User: How can a nanobody grip a site that mixes greasy helix faces with a loop bearing acidic side chains and exposed backbone? The target is an HTH luxR-type domain-containing protein from Streptomyces.

Target sequence: MGGCSPEAELTAREYQVLNHLGAGLTQRQVARRLEISPHTVDTYVKRIRKKIGPGNKAHLAQATFLQLL

Starting nanobody: QVQLQESGGGLVQAGGSLRLSCAASGSIFSILATGWYRQAPGKEREFVAGIYRGGRTAYADSVKGRFTISRDNDTVYLQMNSLKPEDTAVYYCAALVVSSPTTIRVFDYWGQGTQVTVSS

Predicted structure:
Amino acid sequence: MGGCSPEAELTAREYQVLNHLGAGLTQRQVARRLEISPHTVDTYVKRIRKKIGPGNKAHLAQATFLQLL
Amino acid sequence: QVQLQESGGGLVQAGGSLRLSCAASGSIFSILATGWYRQAPGKEREFVAGIYRGGRTAYADSVKGRFTISRDNDTVYLQMNSLKPEDTAVYYCAALVVSSPTTIRVFDYWGQGTQVTVSS
């Protein structure tokens, strides 16, 4: 129960997107900040969720902070 | 290695209050978010509240207006007011952590849990 769950590796861009969302920016605001389209931000969000989301295994899958994204 | 130290659990009467604390220590590059989850007997673990490094918060619908998550430096708090017997559960602190500045590796760390029991 305690301890480290499986790790994931984010690209630099994915990390930027995650940090801005965590600071409270909307996806549209992130798109403006990073000078990319809102659809591109959505693509990054989907990638982040696959990497650090619930995954396909139950006992630690709900540990993700999907509720915060 | 990261350790999460929970405190503040206990037995309280319905309508009462408790404040849970979660302190993180160890070798970490950055904590992106800290949250509270709970698990009652016979139920799945559920999200309660979370706070991002940037200050954004989120709450489960069942606790909105009664629970408040906050952060003071290295410690995240969960203020639980107007407690109900339905809030009885083991409460777990969890953190989303980046452990390396050069490779953006993300980990979920969990505490051992603290029991909250609300009696009528």

Advisor: It needs nonpolar contacts for the helices and hydrogen-bond partners for the loop. Initially, the binder's CDR1 and CDR2 meet the helices, while CDR3 also follows target residues Glu7 to Leu10. Every structure here, and every gain, loss or tie, is computed rather than measured. Numbering is sequential along each chain, not by an antibody scheme.

User: Would Gly50Thr + Tyr52Lys + Ala58Phe in CDR2 improve the starting design?

Advisor: No, it is a predicted setback. Binder Tyr52 originally lies against target Leu21, Gly22, Leu68 and Leu69, with Ala58 also meeting Leu68. Adding charge and bulk may disrupt this greasy patch, but the candidate has no reliable pose to check.

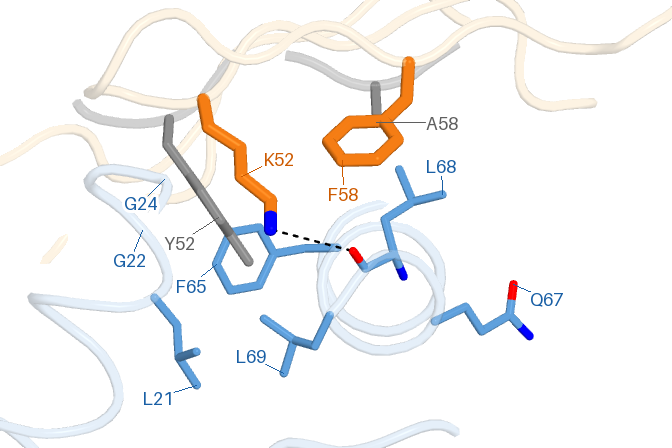
Tyr52Lys and Ala58Phe near target Leu21 and Leu68, with old side chains gray, new ones orange and target residues blue. The close-ups each come from a single predicted structure, whose polar contacts are dashed; the discussion ignores those that don't recur across predictions.

User: Is Ser100Phe + Phe107Ala + Asp108Thr in CDR3 predicted to strengthen or weaken binding?

Advisor: To strengthen it, so all three carry forward. Phe100 reaches target Tyr15, where serine had no steady contact, and Ala107 still touches target Glu7. Thr108 pairs its backbone with target Ser5, as binder Trp110 now does with target Gly3. Longer backbone pairing and aromatic contact plausibly help, though their shares are unresolved.

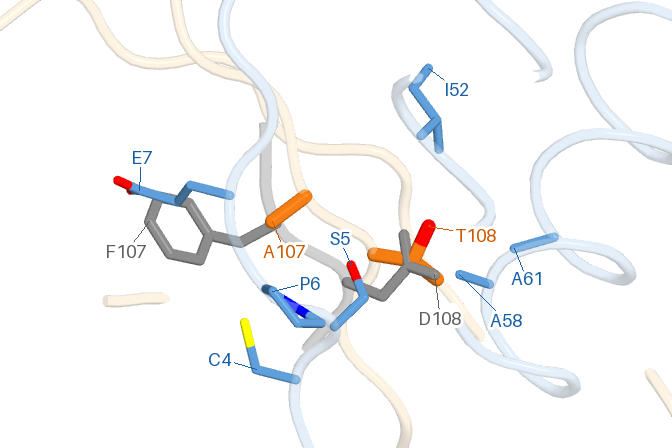
Asp108Thr and Phe107Ala beside target Ser5 and Glu7.

User: Is Tyr52Phe + Arg56Leu + Arg105Lys predicted to be the better binder?

Advisor: No, comparable, so it is not kept. Phe52 trades target Leu21 and Leu69 for Leu18, Leu56 loosens arginine's contact with target Gly24, and Lys105 forms a salt bridge with target Glu7. Small gains and losses may cancel.

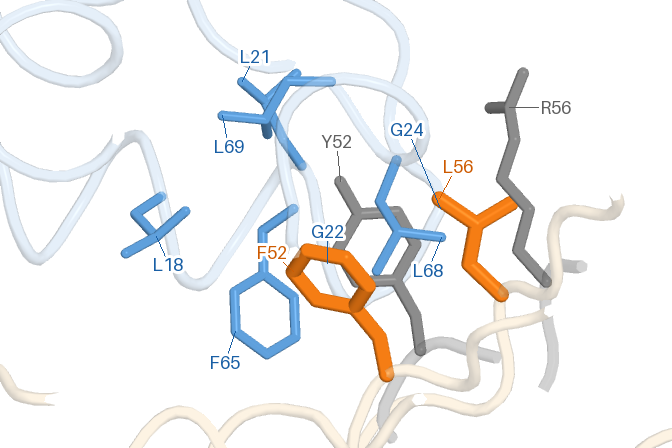
Tyr52Phe and Arg56Leu near target Leu18, Gly22 and Gly24.

User: Would Gly35Trp + Tyr52Leu improve on the best design so far?

Advisor: Yes, a predicted improvement, and both stay. In CDR1, Gly35 only grazes target Phe65, whereas tryptophan reaches target Ala61. Leu52 shifts to target Phe65 and Leu68. Together they may fit this nonpolar helix face more snugly.

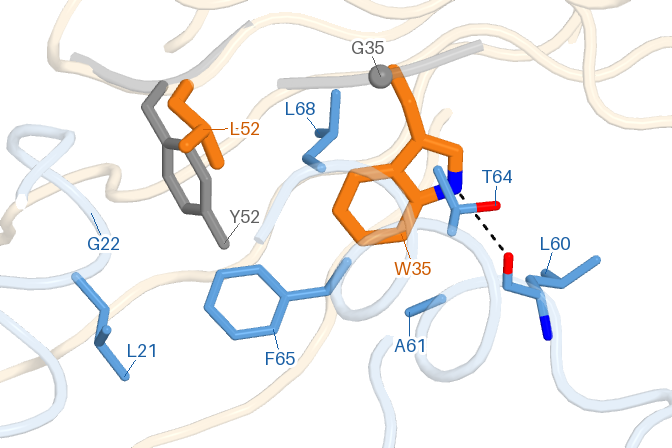
Tyr52Leu and Gly35Trp near target Ala61, Phe65 and Leu68.

User: Does Ile104Val + Val106Pro strengthen or weaken predicted binding?

Advisor: It weakens it greatly, leaving no trustworthy pose. Binder Ile104 and Val106 normally pair their backbones with target Leu10 and Ala8. Proline lacks an amide hydrogen and could break that pairing, although the shorter Val104 may contribute.

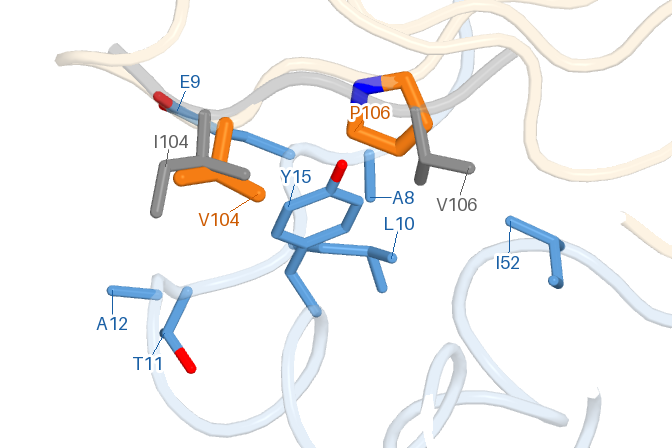
Ile104Val and Val106Pro near target Ala8, Leu10 and Tyr15.

User: Is Leu32Val in CDR1 predicted to bind better?

Advisor: Yes, and it carries forward. Both side chains touch target Leu18, but the binder gains contact between Arg53 and target Gly22, and a hydrogen bond from Thr108 to target Gln62. The smaller residue perhaps lets neighboring loops settle closer.

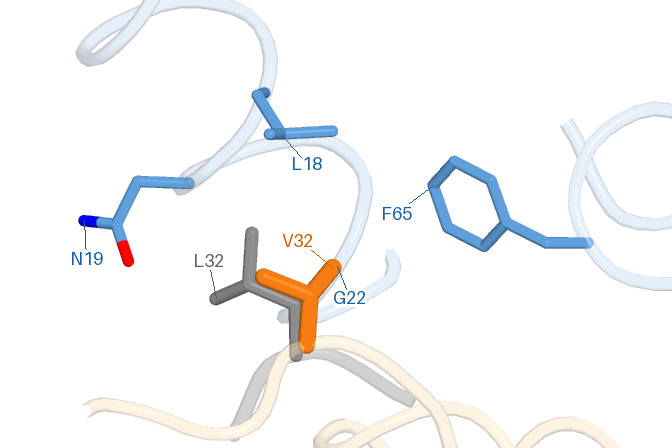
Leu32Val beside target Leu18.

User: Would switching to Val32His + Arg53Leu + Gly54Leu + Tyr109Phe help?

Advisor: No, a predicted setback. His32 leaves target Leu18 for Tyr15 and Asn19, while Phe109 keeps touching target Cys4. The hydrogen bonds from binder positions 53 and 54 to target Asn19 and Gly22 disappear, and Leu54's contact with target Ala23 seems poor compensation.

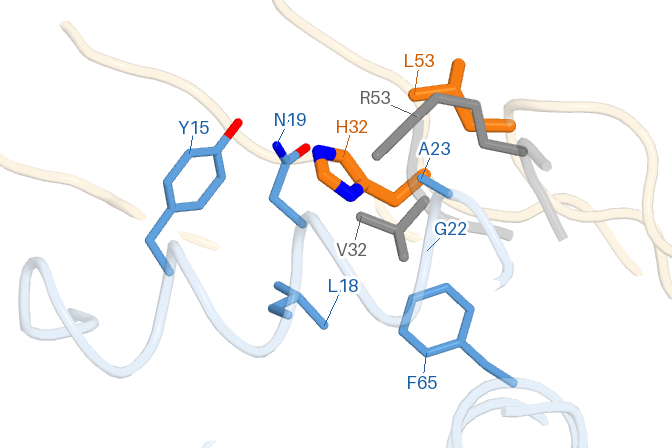
Val32His and Arg53Leu near target Leu18, Asn19 and Gly22.

User: Which way does Gly54Leu + Ala58Trp + Val106Lys move predicted binding?

Advisor: Sharply downward, with no dependable pose. Lysine puts charge where valine nestles against target Leu10 and Ile52. The other mutations add bulk near target Gly22 and Leu68, so any of the three could be responsible.

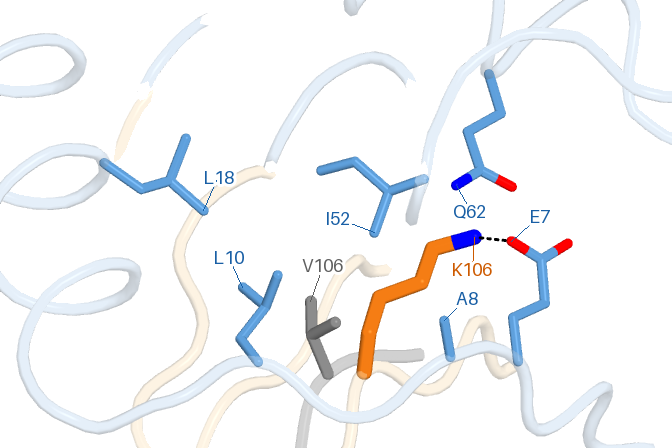
Val106Lys near target Ala8, Leu10 and Ile52.

User: Is Ser99Arg in CDR3 expected to make a better binder?

Advisor: No, a comparable one, and it is set aside. Arginine adds a salt bridge to target Glu7 where serine had no steady partner. However, binder Tyr37 loses target Ala61 and Thr108 loses target Gln62, possibly offsetting it.

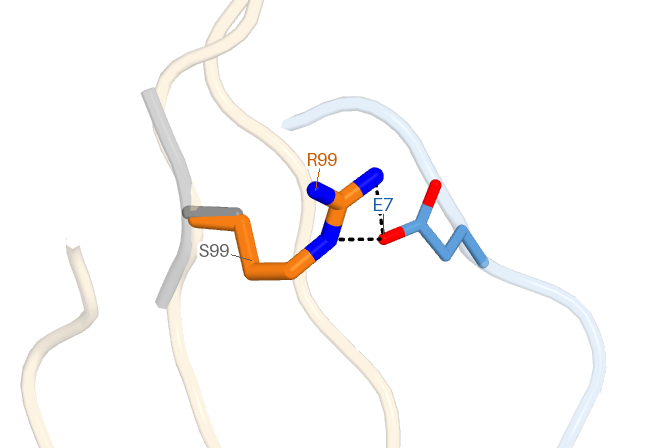
Ser99Arg with target Glu7.

User: Would Ala33Glu + Leu96Val + Val98Gln + Tyr109Ser be an upgrade?

Advisor: No, a large predicted setback. Glu33 hydrogen-bonds to target Thr64 but brings charge against Phe65, previously met by alanine. Gln98 and Ser109 only brush target Tyr15 and Cys4, though Val96 retains target Ile52. Polar replacements probably suit these contacts poorly, and binder Arg53 also loses hydrogen bonds.

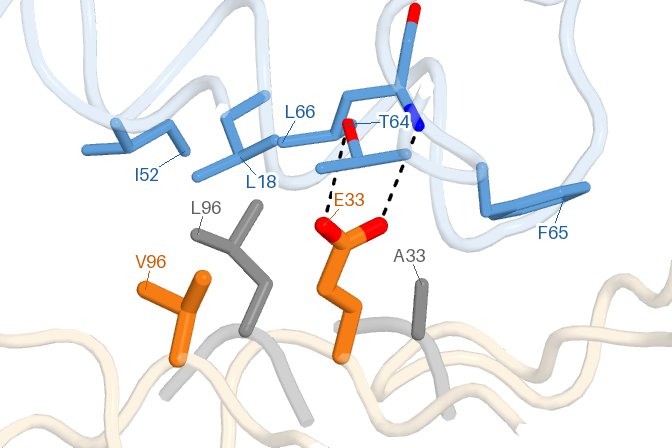
Ala33Glu and Leu96Val near target Ile52, Thr64 and Phe65.

User: Should Val32Leu + Trp35Gly + Val106Ile + Ala107Lys strengthen or weaken binding?

Advisor: It is predicted to weaken it greatly. Gly35 gives up tryptophan's contacts with target Ala61 and Gln62, while Leu32 stays on target Leu18. Ile106 keeps its backbone pairing and adds Leu18, and Lys107 adds target Cys4. Undoing earlier changes at 32 and 35 may outweigh these additions.

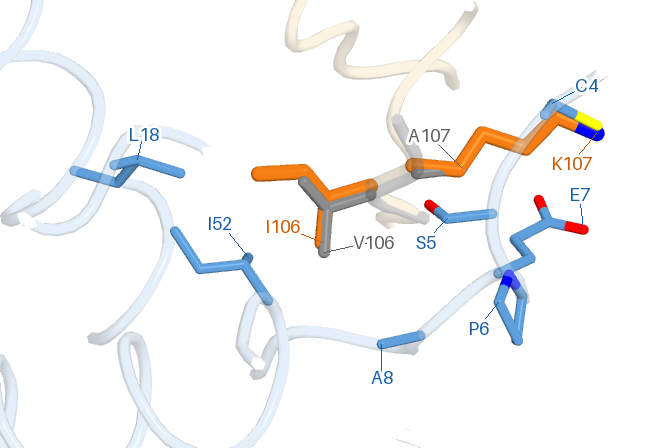
Val106Ile and Ala107Lys near target Cys4, Glu7 and Ala8.

User: Is Ile104Glu a better binder in the predictions?

Advisor: No, worse. Glutamate keeps the backbone bond to target Leu10 and still touches Leu10 and Tyr15, though binder Thr103 loses target Glu9. The likely cost is a carboxylate partly shielded from water on a nonpolar surface.

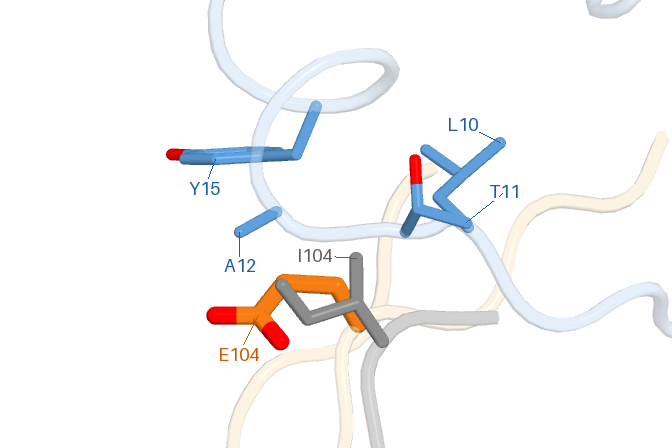
Ile104Glu beside target Leu10 and Tyr15.

User: Would Leu96Tyr + Arg105Leu + Tyr109Leu beat the best design so far?

Advisor: No, it is a predicted step back. Tyr96 extends beyond target Ile52 to Gln62 and Phe65, and Leu109 retains target Cys4. But Leu105 cannot keep arginine's salt bridge with target Glu7, and binder Thr108 loses its bond to Gln62. Those polar losses may dominate.

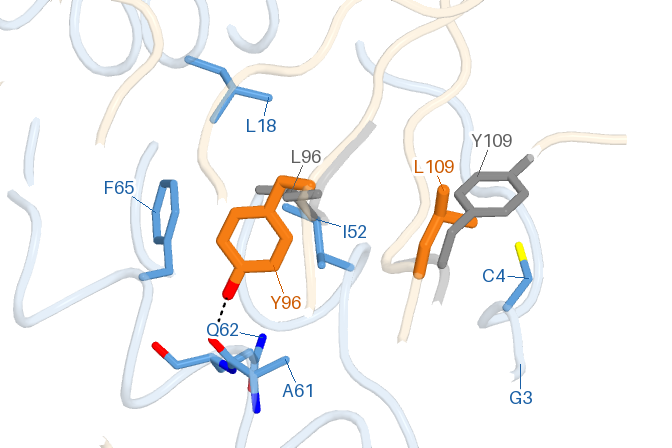
Leu96Tyr and Tyr109Leu near target Cys4, Ile52 and Gln62.

User: Is Val32Ile + Gly54Pro + Val98Thr + Tyr109Met predicted to tighten or loosen binding?

Advisor: To loosen it greatly. Ile32 and Met109 keep target Leu18 and Cys4, but Pro54 loses glycine's backbone bond to target Gly22. Both Thr98 and binder Phe100 lose hold of target Tyr15, suggesting damage at separate parts of the interface.

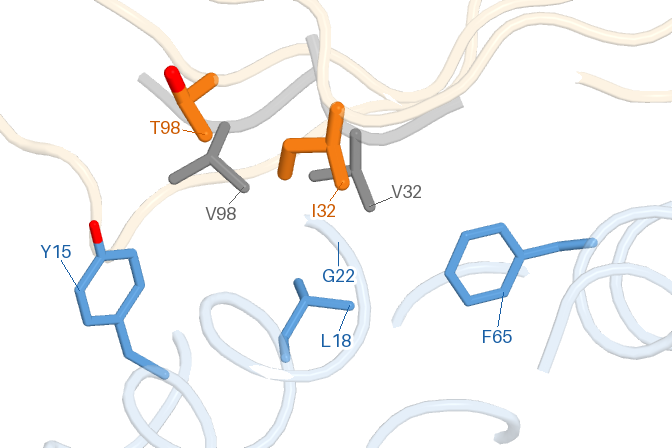
Val32Ile and Val98Thr near target Tyr15 and Leu18.

User: Is Arg53Asn expected to bind better?

Advisor: No, about equally, so arginine stays. Asparagine loses the hydrogen bonds to target Asn19 but keeps the backbone bond to target Gly22. The long side chain's bonds therefore seem dispensable.

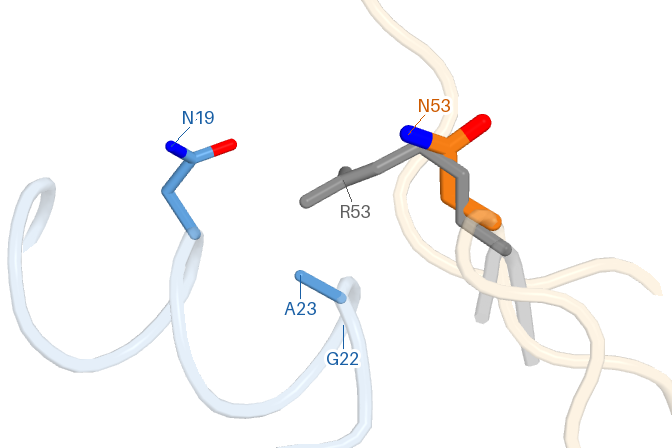
Arg53Asn near target Asn19 and Gly22.

User: Would adopting Gly54Phe be an improvement?

Advisor: No, a predicted setback. Phenylalanine preserves the backbone bond to target Gly22 and adds contact with Ala23, so the contacts do not explain it. This CDR2 turn may need a backbone shape that glycine adopts most easily, consistent with the leucine and proline candidates.

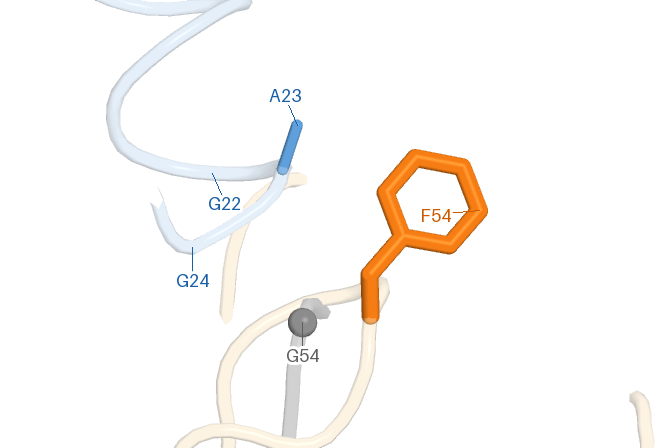
Gly54Phe beside target Gly22 and Ala23.

User: Does Ala58Val + Val98Ile + Ser99Arg + Pro101Gly raise or lower predicted affinity?

Advisor: It raises it, and all four carry forward. Ile98 spans target Tyr15 and Leu18, where valine reached only Tyr15. Val58 stays against target Leu68, Arg99 forms a salt bridge with target Glu7, and position 101 remains without a steady contact. Since Ser99Arg alone was neutral, fuller nonpolar contact or altered loop flexibility may matter.

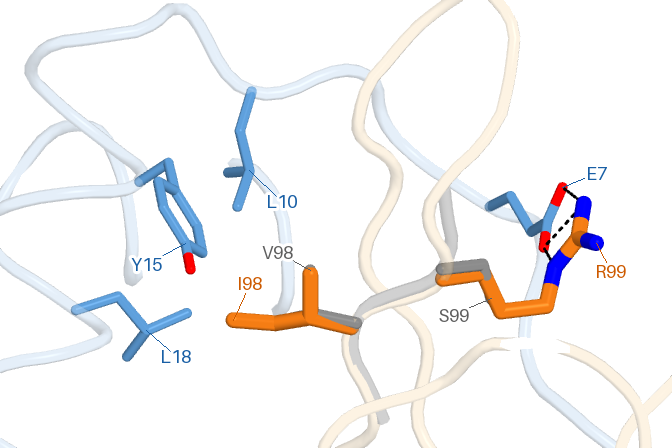
Val98Ile and Ser99Arg near target Glu7, Tyr15 and Leu18.

User: Is Gly50Ser + Leu96Val the better binder by prediction?

Advisor: No, comparable, and it is not kept. Ser50 gains contact with target Leu68, while Val96 keeps target Ile52 but loses Leu18, apparently an even trade.

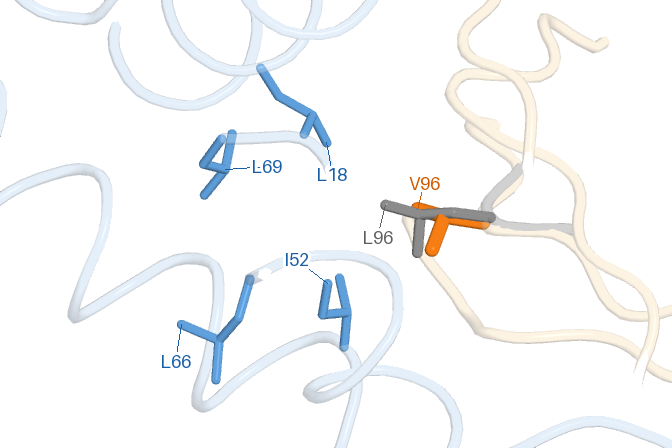
Leu96Val near target Leu18 and Ile52.

User: Would Phe100Tyr improve the best design so far?

Advisor: No, it is a lateral change in the predictions, so phenylalanine stays. Tyrosine keeps the ring contact with target Tyr15 and adds a hydrogen bond, which may merely replace one with water.

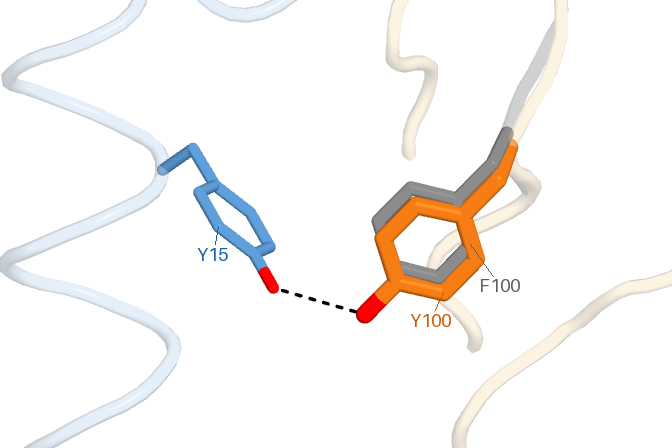
Phe100Tyr beside target Tyr15.

User: Which design comes out best overall?

Advisor: The one carrying Leu32Val + Gly35Trp + Tyr52Leu + Ala58Val + Val98Ile + Ser99Arg + Ser100Phe + Pro101Gly + Phe107Ala + Asp108Thr. It is predicted to bind far better than the start, with a confidently modelled interface.

Its sequence: QVQLQESGGGLVQAGGSLRLSCAASGSIFSIVATWWYRQAPGKEREFVAGILRGGRTVYADSVKGRFTISRDNDTVYLQMNSLKPEDTAVYYCAALVIRFGTTIRVATYWGQGTQVTVSS

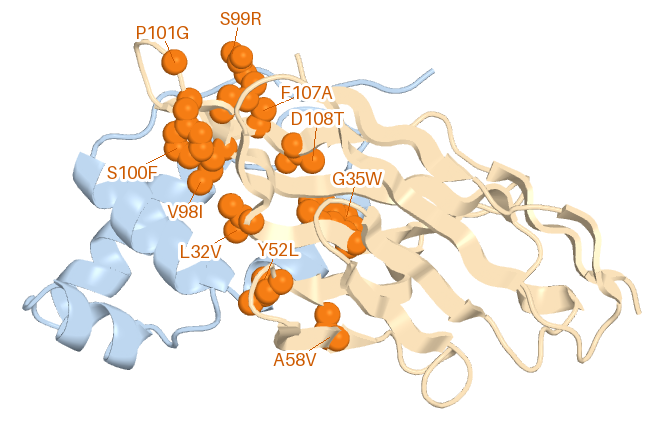
The whole final complex, with the target pale blue, the binder pale orange and side chains that differ from the start as orange spheres.

User: What does this target want from a binder?

Advisor: The predictions favor backbone pairing flanked by well-fitted nonpolar side chains. Binder positions 104, 106, 108 and 110 pair with target Leu10, Ala8, Ser5 and Gly3, with hydrophobic residues preferred at 104 and 106. Positions 53 and 54 bond to the backbone of target Gly22, with glycine favored at 54 and either arginine or asparagine tolerated at 53.

Around target Tyr15 and Leu18, they favor compact valine at binder position 32, aliphatic residues at 96 and 98, and an aromatic ring at 100. The helix bearing target Phe65 and Leu68 suits small Ala33, large Trp35 and Val58, though these are supported only in combination. Positive residues at 99 and 105 complement target Glu7, but an extra salt bridge or hydrogen bond need not improve predicted binding.

The predictions argue against glutamate at 104 and bulk at 54 and, less directly, against proline at 54 or 106 and charged or polar replacements at 33, 98 and 106.